Side-chain swaps in a minibinder against a DUF3828 protein

The target is a DUF3828 domain-containing protein from Alphaproteobacteria, and the sequence used may be a single domain of it. Its site is a mostly helical surface, with small and nonpolar residues bordered by glycine-containing loops and charged side chains. All structures and binding outcomes here are computed predictions, and none comes from an assay.

Target sequence: MAPTETPKAYIERVFASYHSPSFNSLDHPGRYFAPKLVAAIAEDARLAGGEVGYLDGDPVCQCQDPAGLHAIVRQVTQQGRDAAKVRVSIAFTGEKPRTATFTLVRTKGGWRIADVSSSGEPSLLTALQTSNRKRAGKK

Starting binder, 74 residues: MDDFENKEILKVLEFMLEELKKKGKKKNRRYAIFAYNLIVDELEEAENDDDDDFDEEFIEMLRKMLREIMELMQ

Computed backbone of the complex, before any changes:
């Protein structure tokens, strides 16, 4: 994508991918997630041993099934050229909206999600790292 | 630090491949698929880069890792 894609445009493009009913952001980890978050997600999968780990759904849509997804960007806070936070209202048909805030970093390949904040979970990255350490440390 | 992200991703992939080699017959399929998808994502980005920053060494390492993961998933 052009080097001038805005954080808002990036997030809208990512959410537009859910028009495909089989889309899952975790099937494209290098496309959507910054390296530290990729590493934390990968370690969660390793420690889960083929079962469901700490992550039990797609962390972008906040869902297991994106059917009926409606996402609206509510606020963009740009923190220089290479960092931004994007607050998104995420709703499914017939349900109350929930809020997720995506921490974005600019990489050579464009914007990537470095962290996700949602209700009850101020940092997905921290939650994954904490869970990973606890499970690895139980030896 | 143009290749900082490449080094971070390579470290992640190297660790993943080493762990998958240790598993023997009882492979963590989800972990293997994640590694495969990560390699493919990085290759698509690197091979489609229109900039002069084309990194043939990085691409060749990813292609090698792709061959290794495909063999491990059989």
């Amino acid at each position: 994508m052009a080097p001038t894609e805005t954080p808002k445009a990036y997030i809208e493009r990512v959410f537009a991918s859910y028009h495909s009913p089989s889309f899952n952001s975790l099937d494209h980890p290098g496309r959507y997630f910054a390296p530290k978050l990729v590493a934390a997600i990968a370690e969660d999968a390793r420690l889960a041993g083929g079962e469901v780990g700490y992550l039990d759904g797609d962390p972008v849509c906040q869902c297991q099934d994106p059917a009926g997804l409606h996402a609206i960007v509510r606020q963009v806070t740009q923190q220089g050229r290479d960092a931004a936070k994007v607050r998104v209202s995420i709703a499914f048909t017939g349900e109350k909206p929930r809020t997720a805030t995506f921490t974005l970093v600019r990489t050579k390949g464009g914007w990537r999600i470095a962290d996700v904040s949602s209700s009850g979970e101020p940092s997905l990255l921290t939650a994954l790292q904490t869970s990973n350490r606890k499970r690895a440390g139980k030896k | 630090m143009d290749d900082f992200e490449n080094k971070e991703i390579l470290k992640v992939l190297e660790f993943m491949l080493e762990e998958l080699k240790k598993k023997g017959k009882k492979k963590n399929r989800r972990y293997a698929i994640f590694a495969y998808n990560l390699i493919v994502d990085e290759l698509e980005e690197a091979e489609n880069d229109d900039d002069d920053d084309f990194d043939e060494e990085f691409i060749e390492m990813l292609r090698k890792m792709l061959r290794e993961i495909m063999e491990l998933m059989q």

The binder's first helix runs past target Thr107, Pro35, Ala39, Ala42 and Arg46. A connecting loop meets target Gly49 and Gly50, and the second helix crosses target Val38 and Pro29 toward Arg31 and Arg112. Swaps always name binder residues. Each candidate is compared with the working design, initially the starting binder, and its swaps are kept only if predicted binding improves.

What p.Ile9Arg + p.Phe58Tyr produces is much weaker predicted binding. Ile9, in the first helix, rests on target Pro35. Arginine gives up that nonpolar contact and brings a positive charge near target Lys108, while binder Glu8 and Val12 also lose their contacts. Position 58, in the third helix, has no steady contact as either residue, so the arginine is the likelier cause.

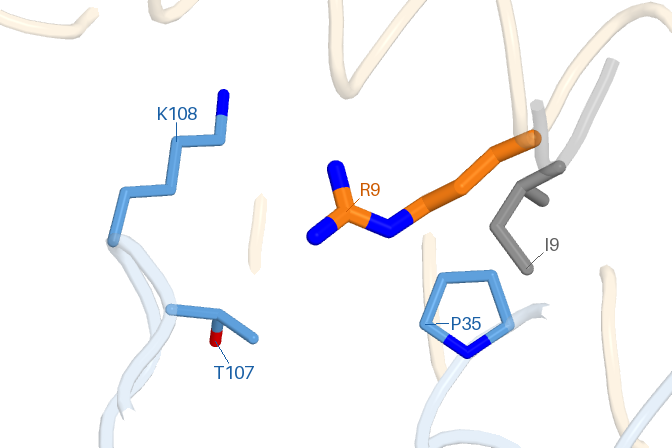
The p.Ile9Arg swap near target Pro35, Thr107 and Lys108, with the old side chain gray, the new one orange and target residues blue. The close-ups each come from a single predicted structure, whose polar contacts are dashed; the text follows the consensus of the predictions, so the two can differ.

The p.Asn28Gln + p.Tyr31Met change seems to hurt predicted binding badly. Asn28, in the connecting loop, hydrogen-bonds to the backbone of target Ala45, Arg46 and Gly50. Tyr31, in the second helix, lies against target Ala42, Ala45 and Arg46. Glutamine lengthens the amide's reach and methionine replaces a flat ring with a flexible chain. Either could spoil the fit, but the candidate cannot be placed reliably on the target.

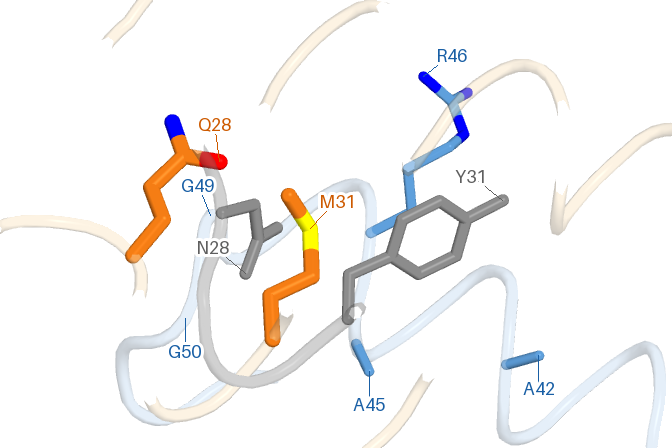
The p.Asn28Gln and p.Tyr31Met swaps with target Ala42, Ala45, Arg46, Gly49 and Gly50.

In the model, p.Glu45Ala + p.Phe58Glu likely disfavors complex formation. Glu45, late in the second helix, forms a salt bridge with target Arg112 and hydrogen-bonds to the backbone of target Gly109. Alanine can do neither. Losing the acid is a plausible cause, though position 58, still out of contact, might affect the binder's own fold.

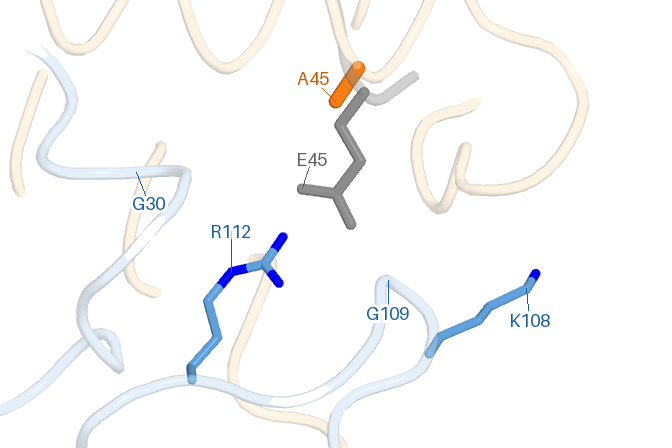
The p.Glu45Ala swap near target Gly109 and Arg112.

With p.Glu5Asp + p.Glu45Asp, the computed result is much weaker binding. Both acids become shorter. Position 5, early in the first helix, still touches target Thr107. Asp45 pairs with target Arg31 and Arg112 but lets go of Gly109, and binder Asp41 trades target Gly30 for Arg31. New salt bridges evidently do not guarantee a gain, and the contacts do not clearly explain so large a loss.

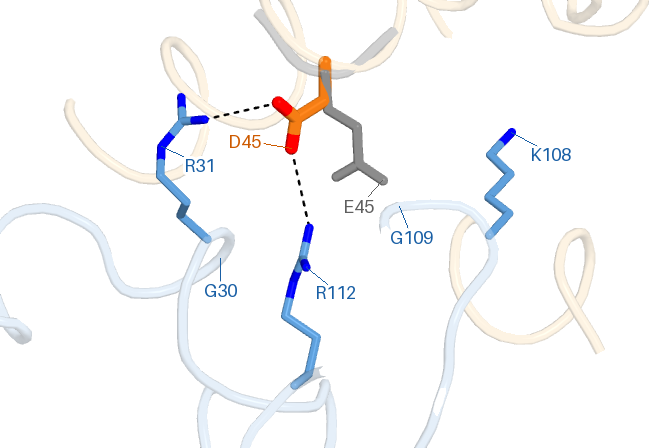
The p.Glu45Asp swap with target Arg31, Gly109 and Arg112.

The p.Arg30Leu + p.Asn37His change appears to do considerable harm to modelled binding. Both sit in the second helix and hydrogen-bond to target backbone, Arg30 at Gly50 and Asn37 at Asp27. Leucine's side chain cannot hydrogen-bond, and histidine holds its polar atoms on a bulkier ring. No dependable complex emerges to show which matters more.

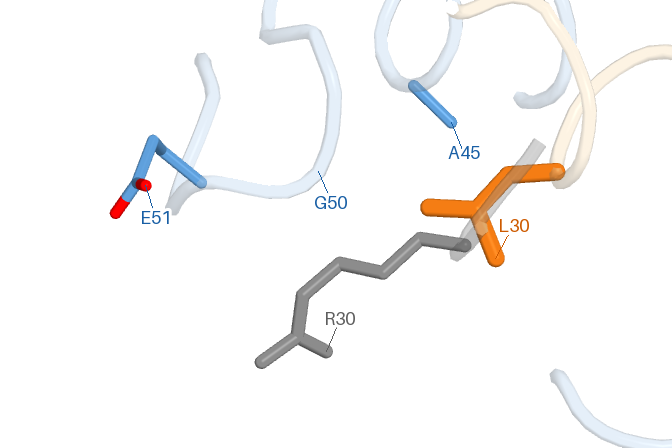
The p.Arg30Leu swap near target Ala45, Gly50 and Glu51.

The pair p.Tyr31Asp + p.Asp41Gln is predicted to strongly disfavor complex formation. Asp41, in the second helix, sits against target His28 and Gly30 and hydrogen-bonds to the Gly30 backbone, and glutamine there is longer and neutral. At 31, a small acid replaces the ring covering target Ala42 and Ala45, probably a poor match for their methyl groups. The candidate's placement is uncertain, so this remains inference.

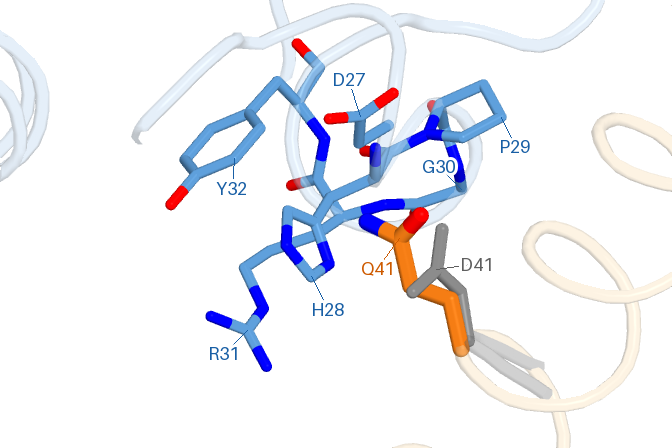
The p.Asp41Gln swap near target His28, Gly30 and Arg31, with the variant laid onto the earlier design's pose.

What p.Val12Arg + p.Phe34Leu yields is weaker predicted binding. Val12, in the first helix, fits against target Ala39, whereas arginine only grazes the area, and binder Glu5, Glu8 and Ile9 lose their contacts. Phe34, in the second helix, spans target Pro29, Val38, Ile41 and Ala42, but the smaller leucine reaches only Pro29 and Ala42. Both swaps thin the nonpolar packing, and both may contribute.

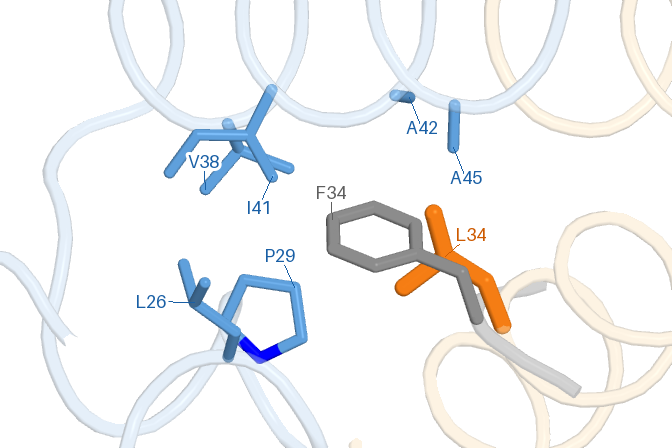
The p.Phe34Leu swap with target Pro29, Val38, Ile41 and Ala42.

The p.Asn6Glu + p.Asp41Thr change seems to hurt in the prediction. Position 6, in the first helix, has no steady contact before or after. Thr41 touches target Gly30 and Arg31 but lacks aspartate's backbone hydrogen bond. Binder Asn37 and Glu45 lose their bonds to target backbone too, suggesting that Asp41 helps seat this part of the helix.

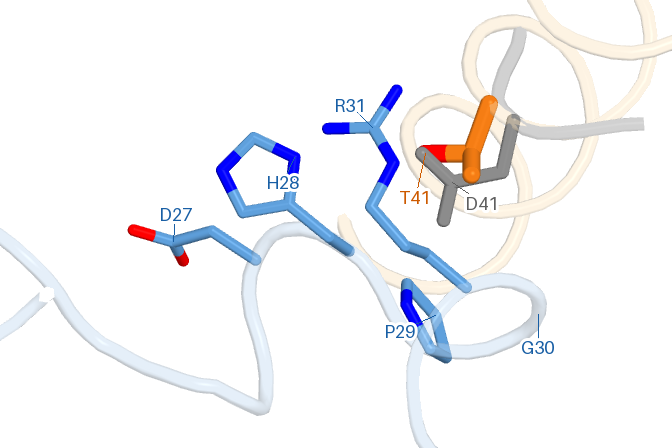
The p.Asp41Thr swap near target His28, Gly30 and Arg31.

By computation, p.Val12Leu + p.Tyr31Ile likely disfavors complex formation by a wide margin. Leucine adds bulk opposite target Ala39, and isoleucine removes the ring beside target Ala42, Ala45 and Arg46. No trustworthy binding position results. Both replacements are hydrophobic, so shape presumably matters as well as nonpolar character.

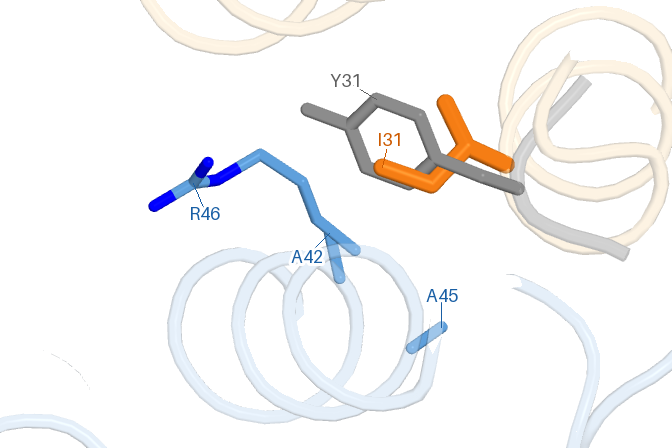
The p.Tyr31Ile swap with target Ala42, Ala45 and Arg46.

For p.Asn6Gln + p.Asn28Ser, the expected result is much weaker binding. Asn6 has no steady target contact to lose, which directs suspicion to position 28, where serine may be too short to reproduce asparagine's backbone hydrogen bonds. The modelled arrangement is too uncertain to confirm this.

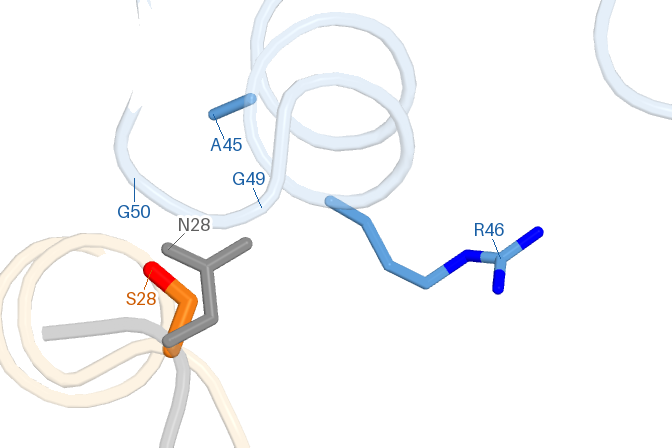
The p.Asn28Ser swap near target Ala45, Arg46, Gly49 and Gly50.

The p.Phe15Lys + p.Asn28Ser change seems to do almost nothing to predicted binding. Lys15, in the first helix, lies against target Arg46 as Phe15 does, despite their like charges. Ser28 loses the hydrogen bonds and just brushes target Gly49. The binder shifts, bringing Ile9 onto target Val38 and Ala39, and Val12 onto target Ala42. That new packing may compensate, so Asn28 is not indispensable in every pose. The working design stays unchanged.

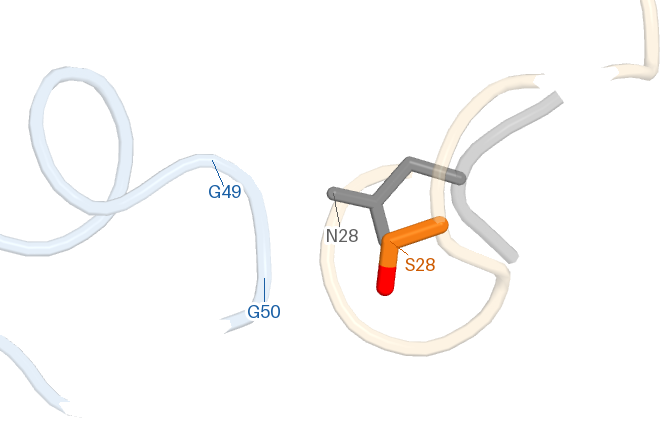
The p.Asn28Ser swap near target Gly49 and Gly50, with the old binder laid onto the new pose.

According to the model, p.Glu5Gln + p.Asn48Arg likely favors complex formation. Gln5 keeps glutamate's length and its contact with target Thr107 while dropping the charge. Position 48, toward the end of the second helix, makes no steady contact either way. Binder Asp41 gains a hydrogen bond to target His28, but that bond also appears in poorer candidates, so the contacts leave the gain unexplained. Both swaps enter the working design.

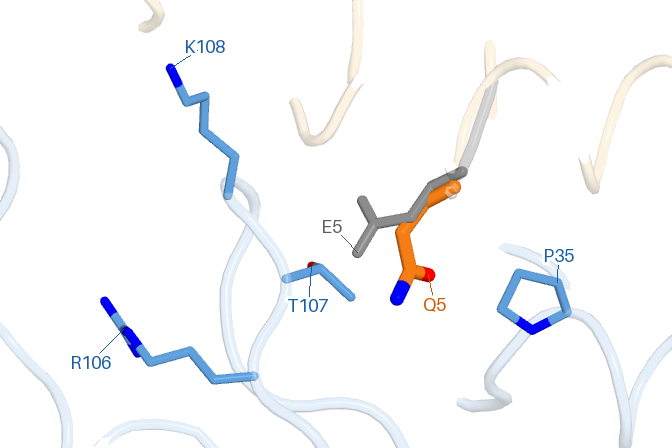
The p.Glu5Gln swap with target Pro35, Arg106, Thr107 and Lys108.

What p.Asp2Pro + p.Glu45Asp produces is essentially unaltered predicted binding. Proline, in the binder's opening loop, removes a marginal touch on target Lys108. Asp45 leaves target Gly109 but keeps the salt bridge to Arg112, and the bond between binder Asp41 and target His28 disappears. The shorter acid seems adequate in this setting, but neither swap is kept.

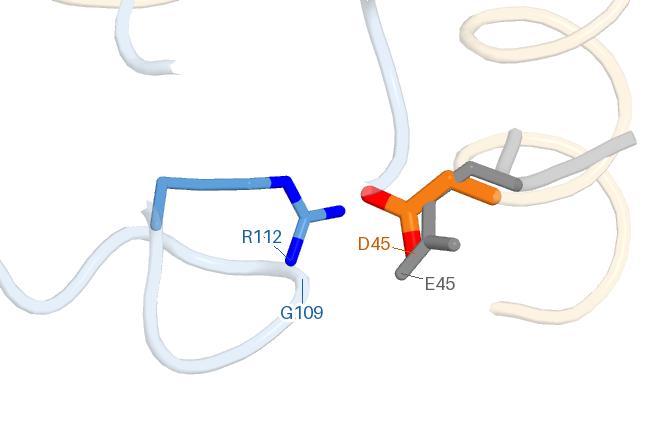
The p.Glu45Asp swap beside target Gly109 and Arg112.

The p.Asn28Ser + p.Glu45Asp change appears to hurt computed binding severely. Asp45 again holds target Arg112, but Ser28 has no steady contact, and binder Arg30 loses its hydrogen bond to target Gly50. Since Asp45 is tolerated in the preceding candidate, the likelier cause is release of the connecting loop, this time without new packing to compensate.

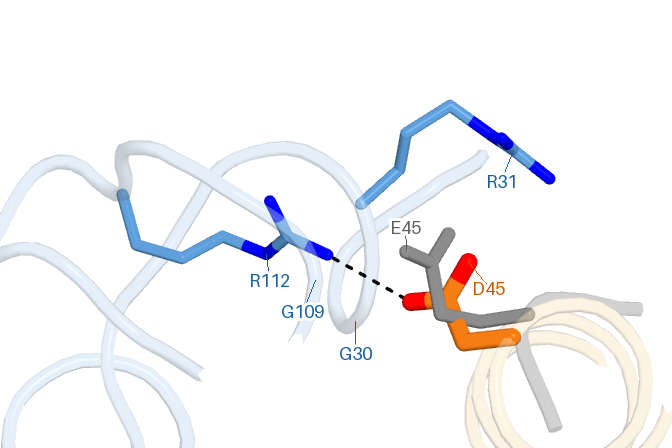
The p.Glu45Asp swap with target Gly30, Arg31, Gly109 and Arg112.

The pair p.Asp49Leu + p.Asp52Glu is predicted to favor complex formation. Both lie in the acidic loop after the second helix, where neither aspartate steadily meets the target. Leu49 now rests against target Lys108, whose long hydrocarbon stem can suit a nonpolar partner, while Glu52 stays out of contact. Leucine is the more visible explanation, although the swaps are not tested apart. Both join the working design.

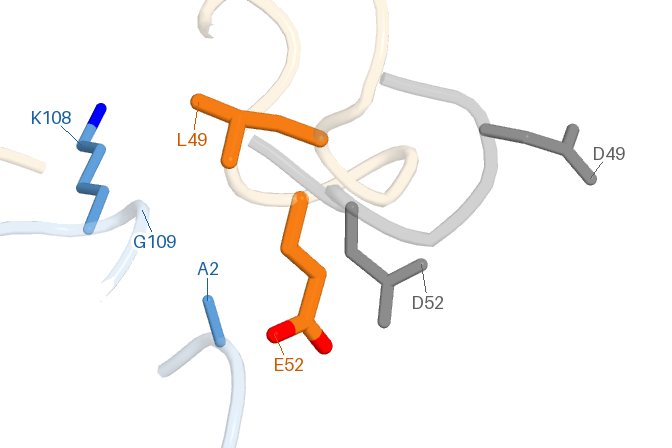
The p.Asp49Leu and p.Asp52Glu swaps near target Lys108 and Gly109, with the old binder laid onto the new pose.

With p.Ile9Met + p.Glu45Asp, modelled binding is about unaltered. Met9 stays on target Pro35 and extends to Val38, consistent with a preference for nonpolar side chains there. In the working design, Glu45 now only skims the target and binder Glu42 pairs with target Arg112. Asp45 takes over that salt bridge, apparently an even exchange. Neither swap is kept.

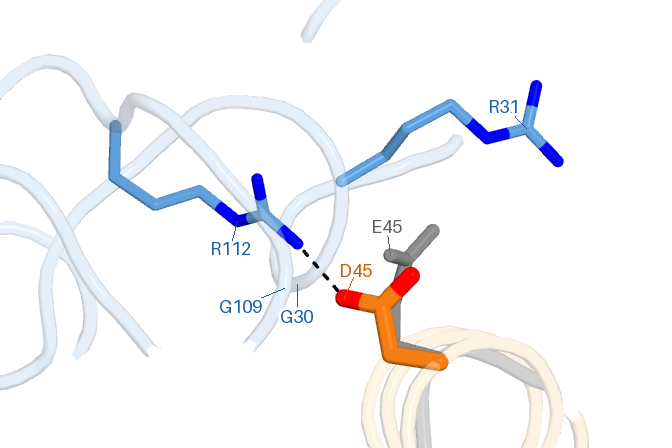
The p.Glu45Asp swap near target Gly30, Arg31, Gly109 and Arg112.

The p.Phe34Tyr + p.Leu38Ile change seems to damage predicted binding greatly. Phe34 and Leu38, a turn apart in the second helix, share target Pro29 and Val38. Tyrosine brings a hydroxyl to this nonpolar patch, and isoleucine branches closer to the helix backbone. The candidate has no credible docked position, which suggests a snug fit without identifying the offending swap.

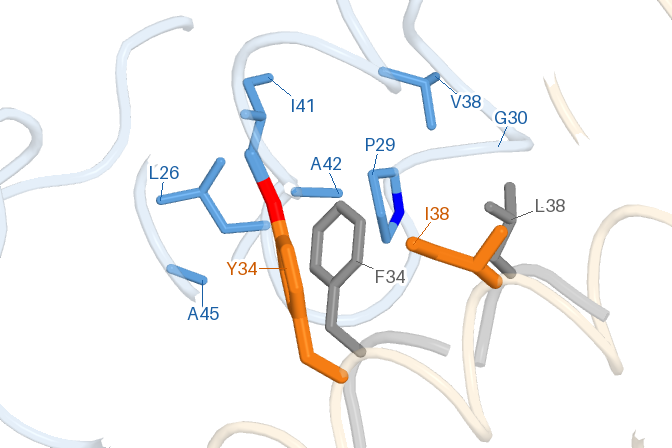
The p.Phe34Tyr and p.Leu38Ile swaps with target Pro29, Val38, Ile41 and Ala42.

The best design overall carries p.Glu5Gln + p.Asn48Arg + p.Asp49Leu + p.Asp52Glu. It is predicted to bind far better than the start, with a confidently modelled interface that preserves the original nonpolar center and adds contact with target Lys108 through binder Leu49 and Asp53.

Final binder: MDDFQNKEILKVLEFMLEELKKKGKKKNRRYAIFAYNLIVDELEEAERLDDEDFDEEFIEMLRKMLREIMELMQ

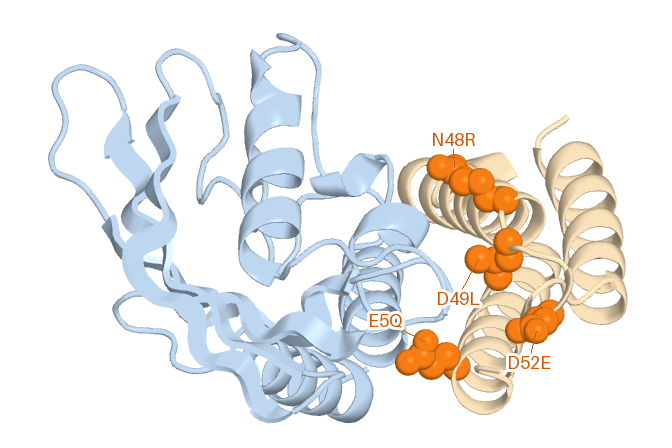
The whole final complex, with the target pale blue, the binder pale orange and side chains that differ from the start as orange spheres.

The predictions favor a closely fitted nonpolar center: binder Phe34 and Leu38 over target Pro29 and Val38, the ring of Tyr31 over target Ala42 and Ala45, a compact Val12 at target Ala39, and isoleucine or methionine at 9 against target Pro35. Around it they favor polar side chains that reach target backbone, namely binder Asn28, Asn37 and Asp41, and an acid at 42 or 45 for target Arg112. At the edge, the favored design offers Gln5 to target Thr107 and Leu49 to target Lys108.

The predictions argue against arginine at binder 9 or 12, replacing Tyr31, reshaping the Phe34 and Leu38 pair or the Arg30 and Asn37 pair, and giving up Asn28's hydrogen bonds without compensating contact. Because every candidate carries paired swaps, these single-position preferences remain inferences.